# Substitutions in a nanobody against Sfp

A helix-borne tryptophan, touched by several CDR2 side chains of the starting nanobody, marked this site on Sfp, the 4'-phosphopantetheinyl transferase from Bacillales. Every structure and binding effect described here was predicted by computation, not measured.

Target: MTIEVYAVRLSGEPEAGIMQQLYDCVSEEKQAKAASLKQPEDQCRTLVGEALARWLIGQKWGLRPSDIRYIHNAYGKPSLDGFPNIHFNVSHSGEWVVCAISEQPVGIDIERQQYIDFSWSYHYFASEEAYDLQQRPFAERLPYFYDLWTLKESFIKQRGVGLSLPLDRFAVRVTSEGNPVLLHSPDLKEYWFKQYPVDGPYKLAVCGQERDFAEELTVLPFDTFVKSLVSVQPVS

Starting binder: QVQLVESGGGLVQAEGSLRLSCLVSGDGFSTGDVGWYRQAPGKQREFVARIKRGVLKTYADSVRGRFTISKDNSKKTLYLQMGSLQPEDTAVYYCRLDGKLDYWGQGTQVTVSS

Predicted complex (target, then binder):
């Protein structure tokens, strides 16, 4: 089964009516999280994340909104109550909200590139990864760091284990051909990665237990996406 | 209940140094994303520095090379070491924990005189 990856690009603060529609489309837990955020942009990103996942699950598997009930594992990764073969994961950064869907466990991570302290960061990675960073020309180190970071985050999120998996217990590499690979793994399962280009200074990586990935990222314009949420509401 | 209490602010001369502390009570310090933000009078609150997943330290361009973020999980304390301070660094500095909910401290004033 093909892993599919969707993105919504945010275009500023939405109108109050649109924000209320987003609130109405998500769980009470997500509503509380969004209400706790001080910045409207942060509120919008977190609401769109759950709304996008719910909309995709409903479209892909034909579920009603009432069938989409989240449960969370010990590390906070959401899953669908009663549907063990439906897998999804959400990430957001800056102006982007992304979601991956699959019939196998999947993880996704998007990051806007920001200045980092390299002297601290590479001490927590596997020795192969630290070596690869040090061998890169200076100008390439920040982009490659975010390649590694998003790949490693997508792997951890696919496994749903949070901080219980140390970053030095597995290693990833982007080969000279541009292919992301797992160098060594903490278990005997097979894992696959794909990176997608995203407009702006972002890195986006997906990890799954399925080799077949959608060739391109599916970008949904924000206004089109919001209208799609309204059209899914039941008529009663 | 999660509470964040900042301390260590004050008046300092330009080129001077200050160390801010944020004591976090309640759950989420070790697992959440923690960071510092600041707000100068009449301006929007802006990002200063963050620790993601306990390891990834990111900084605003305006403070790179001058500020260092760190934390001590056993003391539940987040730190900001600020060096080479300039009058433009004058602001209220806020501690943030992004966990199950978004938690903020009350802020601590930093004033850098020329």

Numbering is sequential along each chain rather than by an antibody scheme, and all substitutions were in the binder.

## L to S at position 56, L to F at position 101

Binder L56 rested against that tryptophan, target W149, along with I116 and F145; binder L101 touched target A32 and S36. Owing to these substitutions, the predicted complex weakened greatly. No reliable pose emerged, so contacts could not explain the loss.

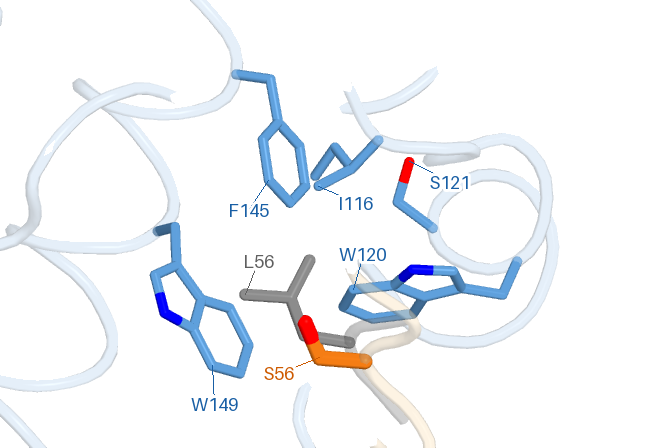
L to S at position 56 (old side chain gray, new orange), with target I116, F145 and W149 in blue. Here and below, any dashes link polar atoms that lie close in one sampled model; some don't hold up in repeat predictions, and the text doesn't count them.

## S to N at position 30, D to Q at position 98

Binder S30 grazed target L163, and binder D98 formed a salt bridge with target K33. This candidate was predicted to bind about as well as the start. N30 stayed peripheral and Q98 lost the bridge, perhaps offset by a new hydrogen bond from the binder's K100 backbone to target K33.

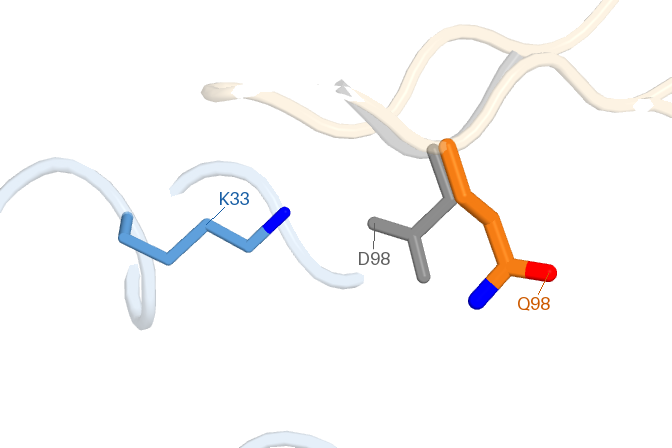
D to Q at position 98, with target K33.

## K to N at position 52, R to Y at position 53

Binder K52 and R53 paired with target E111 and E153, respectively. Upon their replacement, the modelled complex formed far less readily. Y53 touched target W149 and hydrogen-bonded to E111, but both salt bridges vanished, suggesting that this acidic patch favored positive partners.

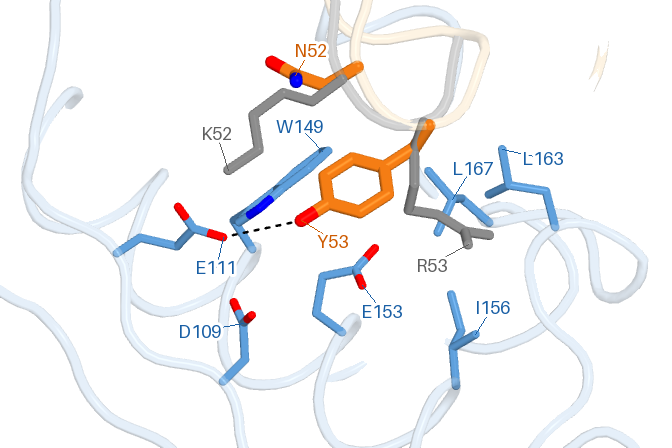
K to N at position 52 and R to Y at position 53, with target E111, W149 and E153.

## S to N at position 30, V to T at position 55

Binder S30 brushed target L163, while binder V55 met target Y124 and W149. If the binder took on both substitutions, its engagement was expected to be roughly preserved. N30 made no lasting contact. T55 left target W149 but added a backbone hydrogen bond to Y124, possibly an even trade.

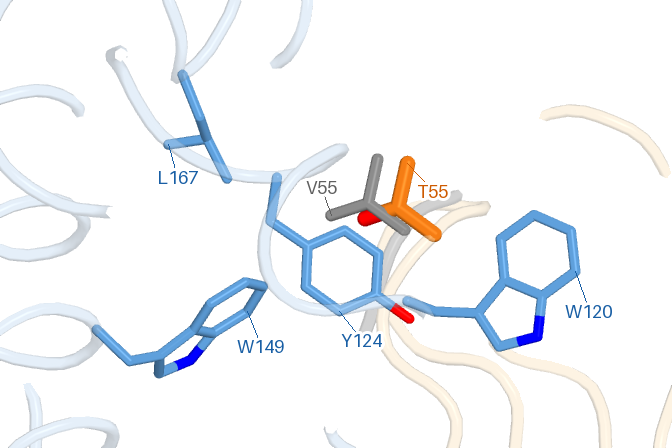
V to T at position 55, with target Y124 and W149.

## L to I at position 56, L to N at position 101

The binder's leucines covered target I116, F145 and W149 (position 56) and A32 and S36 (position 101). For this pair, predicted binding was much lower. I56 lost target I116, N101 scarcely reached the target, and the bridge to target K33 disappeared. Poorer packing at either position could have contributed.

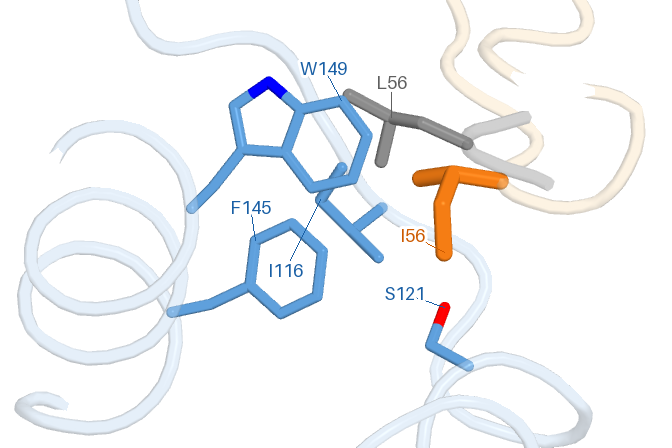
L to I at position 56, with target I116, F145 and W149.

## R to K at position 96, D to T at position 98

Binder R96 and D98 formed salt bridges with target D42 and K33. Owing to these substitutions, the computed complex weakened. Neither bridge survived: threonine lacked the charge, and lysine, though still positive, perhaps lacked arginine's reach.

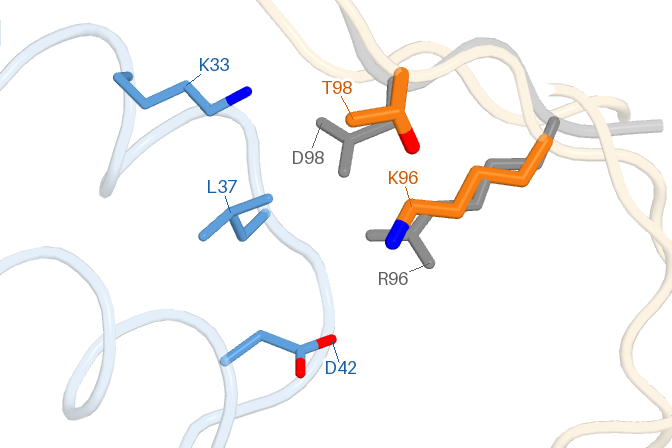
R to K at position 96 and D to T at position 98, with target K33 and D42.

## R to P at position 53, T to Q at position 58

Binder R53 lay against target W149, E153, I156 and L163; binder T58 touched target Q114 and I116. This candidate bound far worse in the prediction. P53 retained only target L163, while Q58 added a hydrogen bond to target Y146. Losing arginine's charge and packing probably outweighed that gain.

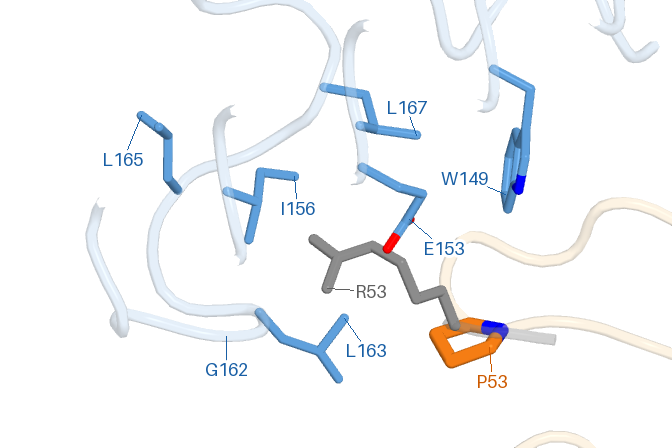
R to P at position 53, with target W149, E153 and L163.

## T to S at position 31

In CDR1, binder T31 leaned on target L163. Upon the change to serine, the modelled complex formed about as readily. With a methyl group gone, the contact faded, suggesting that it had contributed little.

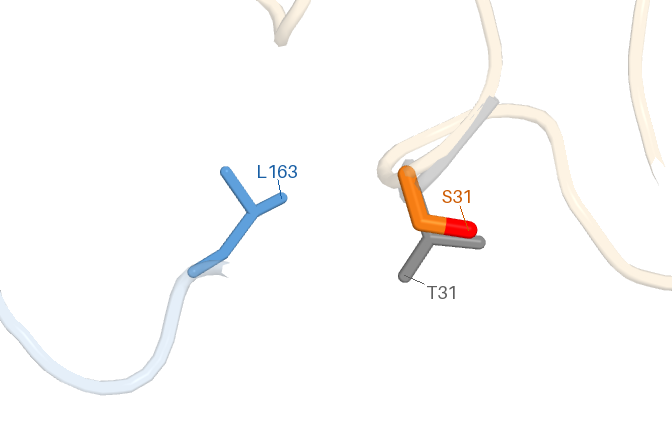
T to S at position 31, with target L163.

## V to F at position 55, L to W at position 56

Binder V55 and L56 shared target W149. If the binder took on both aromatic rings, its engagement was expected to be severely impaired. Both reached target W120, but binder T58 and Y59 lost their packing against target Q114 and Y115. The bulk may have displaced that stretch of CDR2.

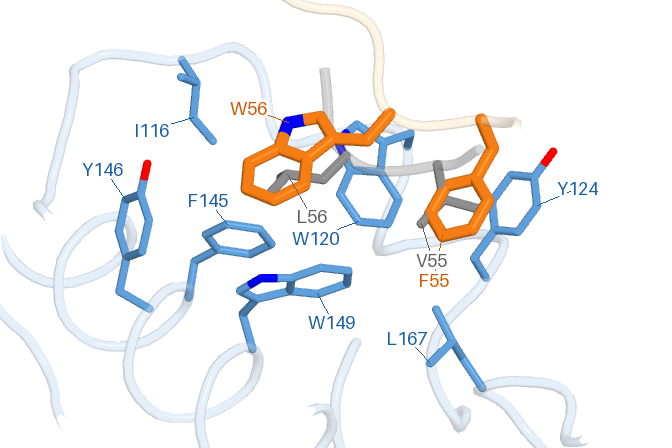
V to F at position 55 and L to W at position 56, with target W120, F145 and W149.

## L to W at position 56

Here only binder L56, beside target I116, F145 and W149, changed. For tryptophan alone, predicted binding was lower than at the start. W56 reached target Y124, F125 and L167, but apparently crowded binder R53 and V55 off target W149. The milder loss implied that F55 had added harm in the previous candidate.

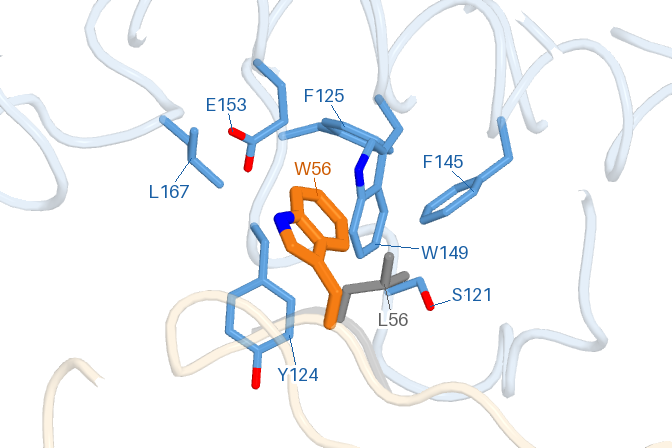
L to W at position 56, with target Y124, F125, F145 and W149.

## L to F at position 56, Y to G at position 59

Binder L56 occupied the hydrophobic patch, and binder Y59 lay along target Y115. Owing to these substitutions, the predicted complex weakened. F56 shifted toward target Y124 and F125. G59 kept the backbone hydrogen bond to target Y115 but had no ring to pack there. Either change could have been costly.

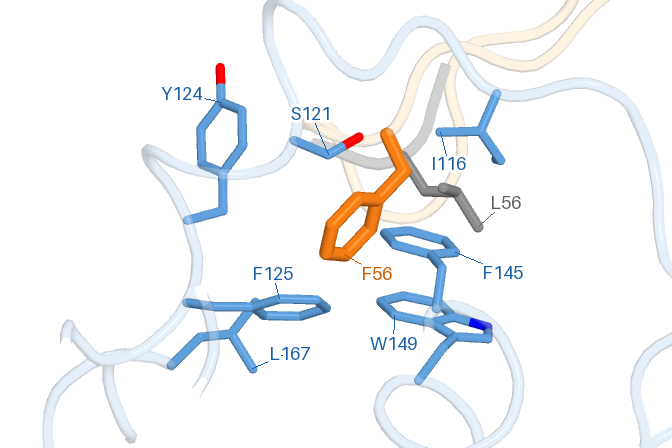
L to F at position 56, with target Y124, F125, F145 and W149.

## L to Y at position 101

In CDR3, binder L101 sat on target helix residues A32 and S36. The tyrosine candidate was predicted to bind better and replaced the start as the best design so far. Y101 also touched target K33, and binder D102 gained a hydrogen bond to the target's K38 backbone. The broad ring probably seated the loop more snugly.

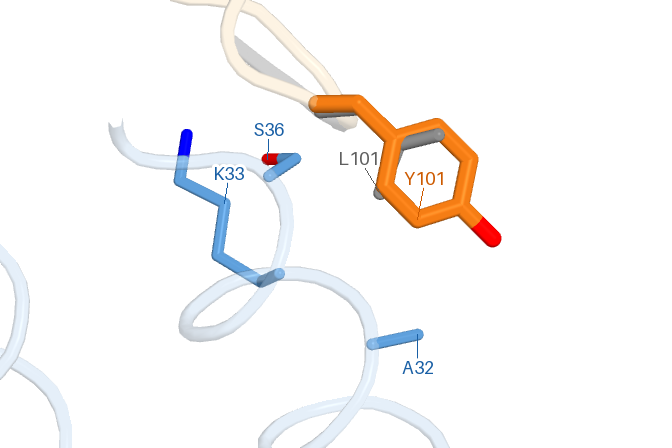
L to Y at position 101, with target A32, K33 and S36.

## V to D at position 55, L to Y at position 56

With Y101 carried forward, binder V55 and L56 still touched target W149. Upon their replacement, the modelled complex formed far less readily. There was no dependable pose to interpret, although placing a charge and a larger ring on a hydrophobic surface was plausibly costly.

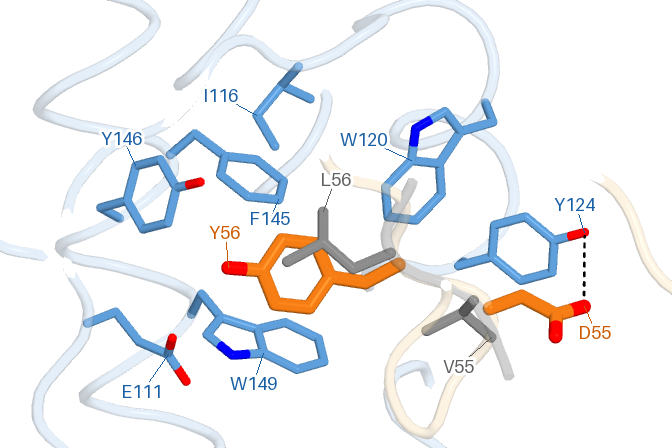
V to D at position 55 and L to Y at position 56, with target Y124, F145 and W149.

## L to I at position 56, Y to L at position 101

Binder L56 touched target I116, F145 and W149; binder Y101 spanned target A32, K33 and S36. If the binder took on both substitutions, its engagement was expected to fall below the best design so far. I56 again missed target I116, and the contacts gained with tyrosine disappeared. The reversion alone might have explained the loss.

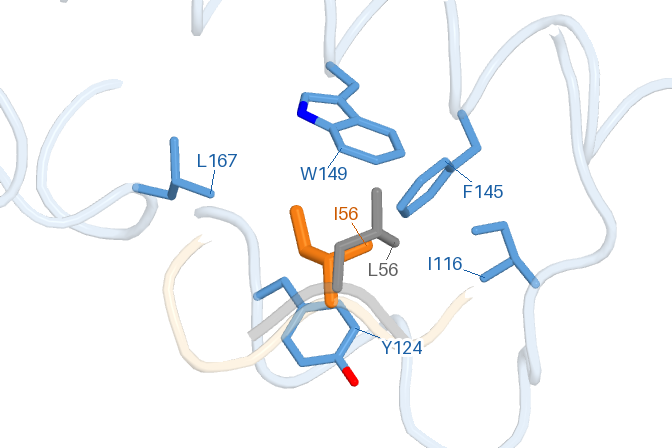
L to I at position 56, with target I116, Y124, F145 and W149.

## V to I at position 55, T to V at position 58

Binder V55 met target Y124 and W149, while binder T58 now only skimmed target Q114 and its surroundings. For this pair, predicted binding was higher, giving a new best design so far. I55 kept both aromatic partners, and V58 settled against target Q114. Modest additions of nonpolar surface probably helped, though neither was tested alone.

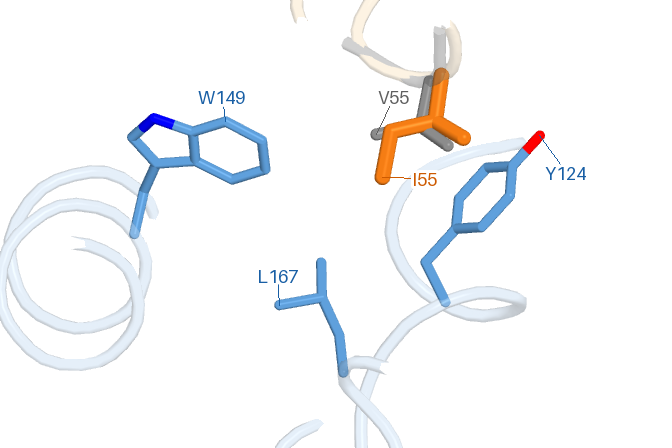
V to I at position 55, with target Y124, W149 and L167.

## K to P at position 57, D to E at position 102

Binder K57 hovered near target W120, and binder D102 engaged target S36, L37 and K38. Owing to these substitutions, the computed complex strengthened, and both were kept. P57 rested on target W120, and binder V58 gained target I116. E102 retained the hydrogen bonds but approached the negative target D42. Proline may have steadied CDR2, though the credit could not be divided.

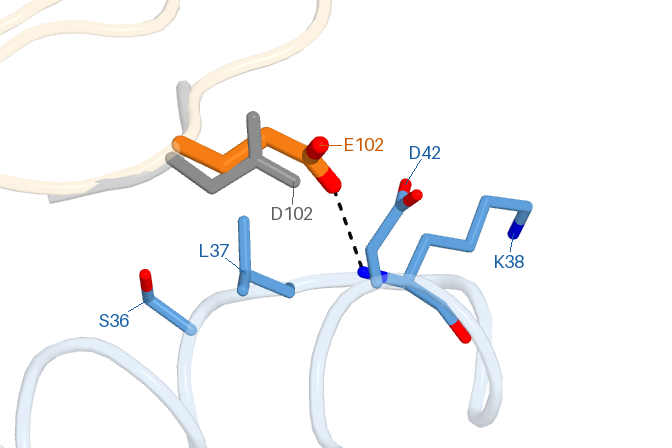
D to E at position 102, with target S36, L37, K38 and D42.

## The resulting design and the target's preferences

The overall best design carried I55, P57, V58, Y101 and E102, and was predicted to bind far better than the start.

Final binder: QVQLVESGGGLVQAEGSLRLSCLVSGDGFSTGDVGWYRQAPGKQREFVARIKRGILPVYADSVRGRFTISKDNSKKTLYLQMGSLQPEDTAVYYCRLDGKYEYWGQGTQVTVSS

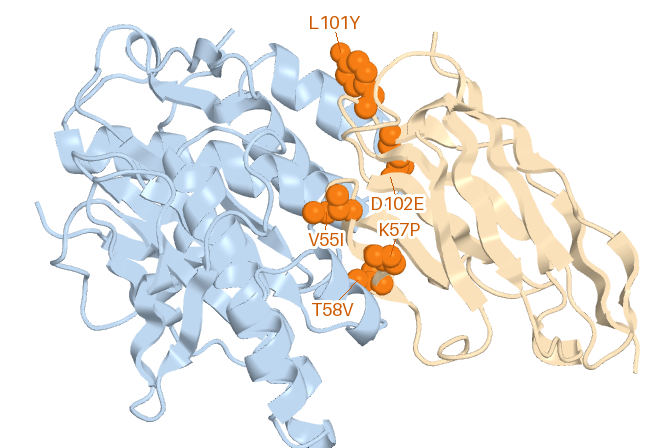
The final complex, with the target pale blue, the binder pale orange and the substituted side chains as orange spheres.

Around target W149, the predictions favored medium-sized aliphatic side chains: binder I55 and L56, followed by P57 and V58. They favored positive binder K52 and R53 opposite target E111 and E153, with binder Y59 retained along target Y115. In CDR3, they favored tyrosine at position 101 against the target helix, beside an acidic residue that hydrogen-bonded to the target backbone.

Binder positions 30 and 31 tolerated the small polar changes tried. The predictions argued against removing salt bridges in pairs and against replacing binder L56: every candidate that changed this leucine fared worse, even when a larger ring touched more of the target.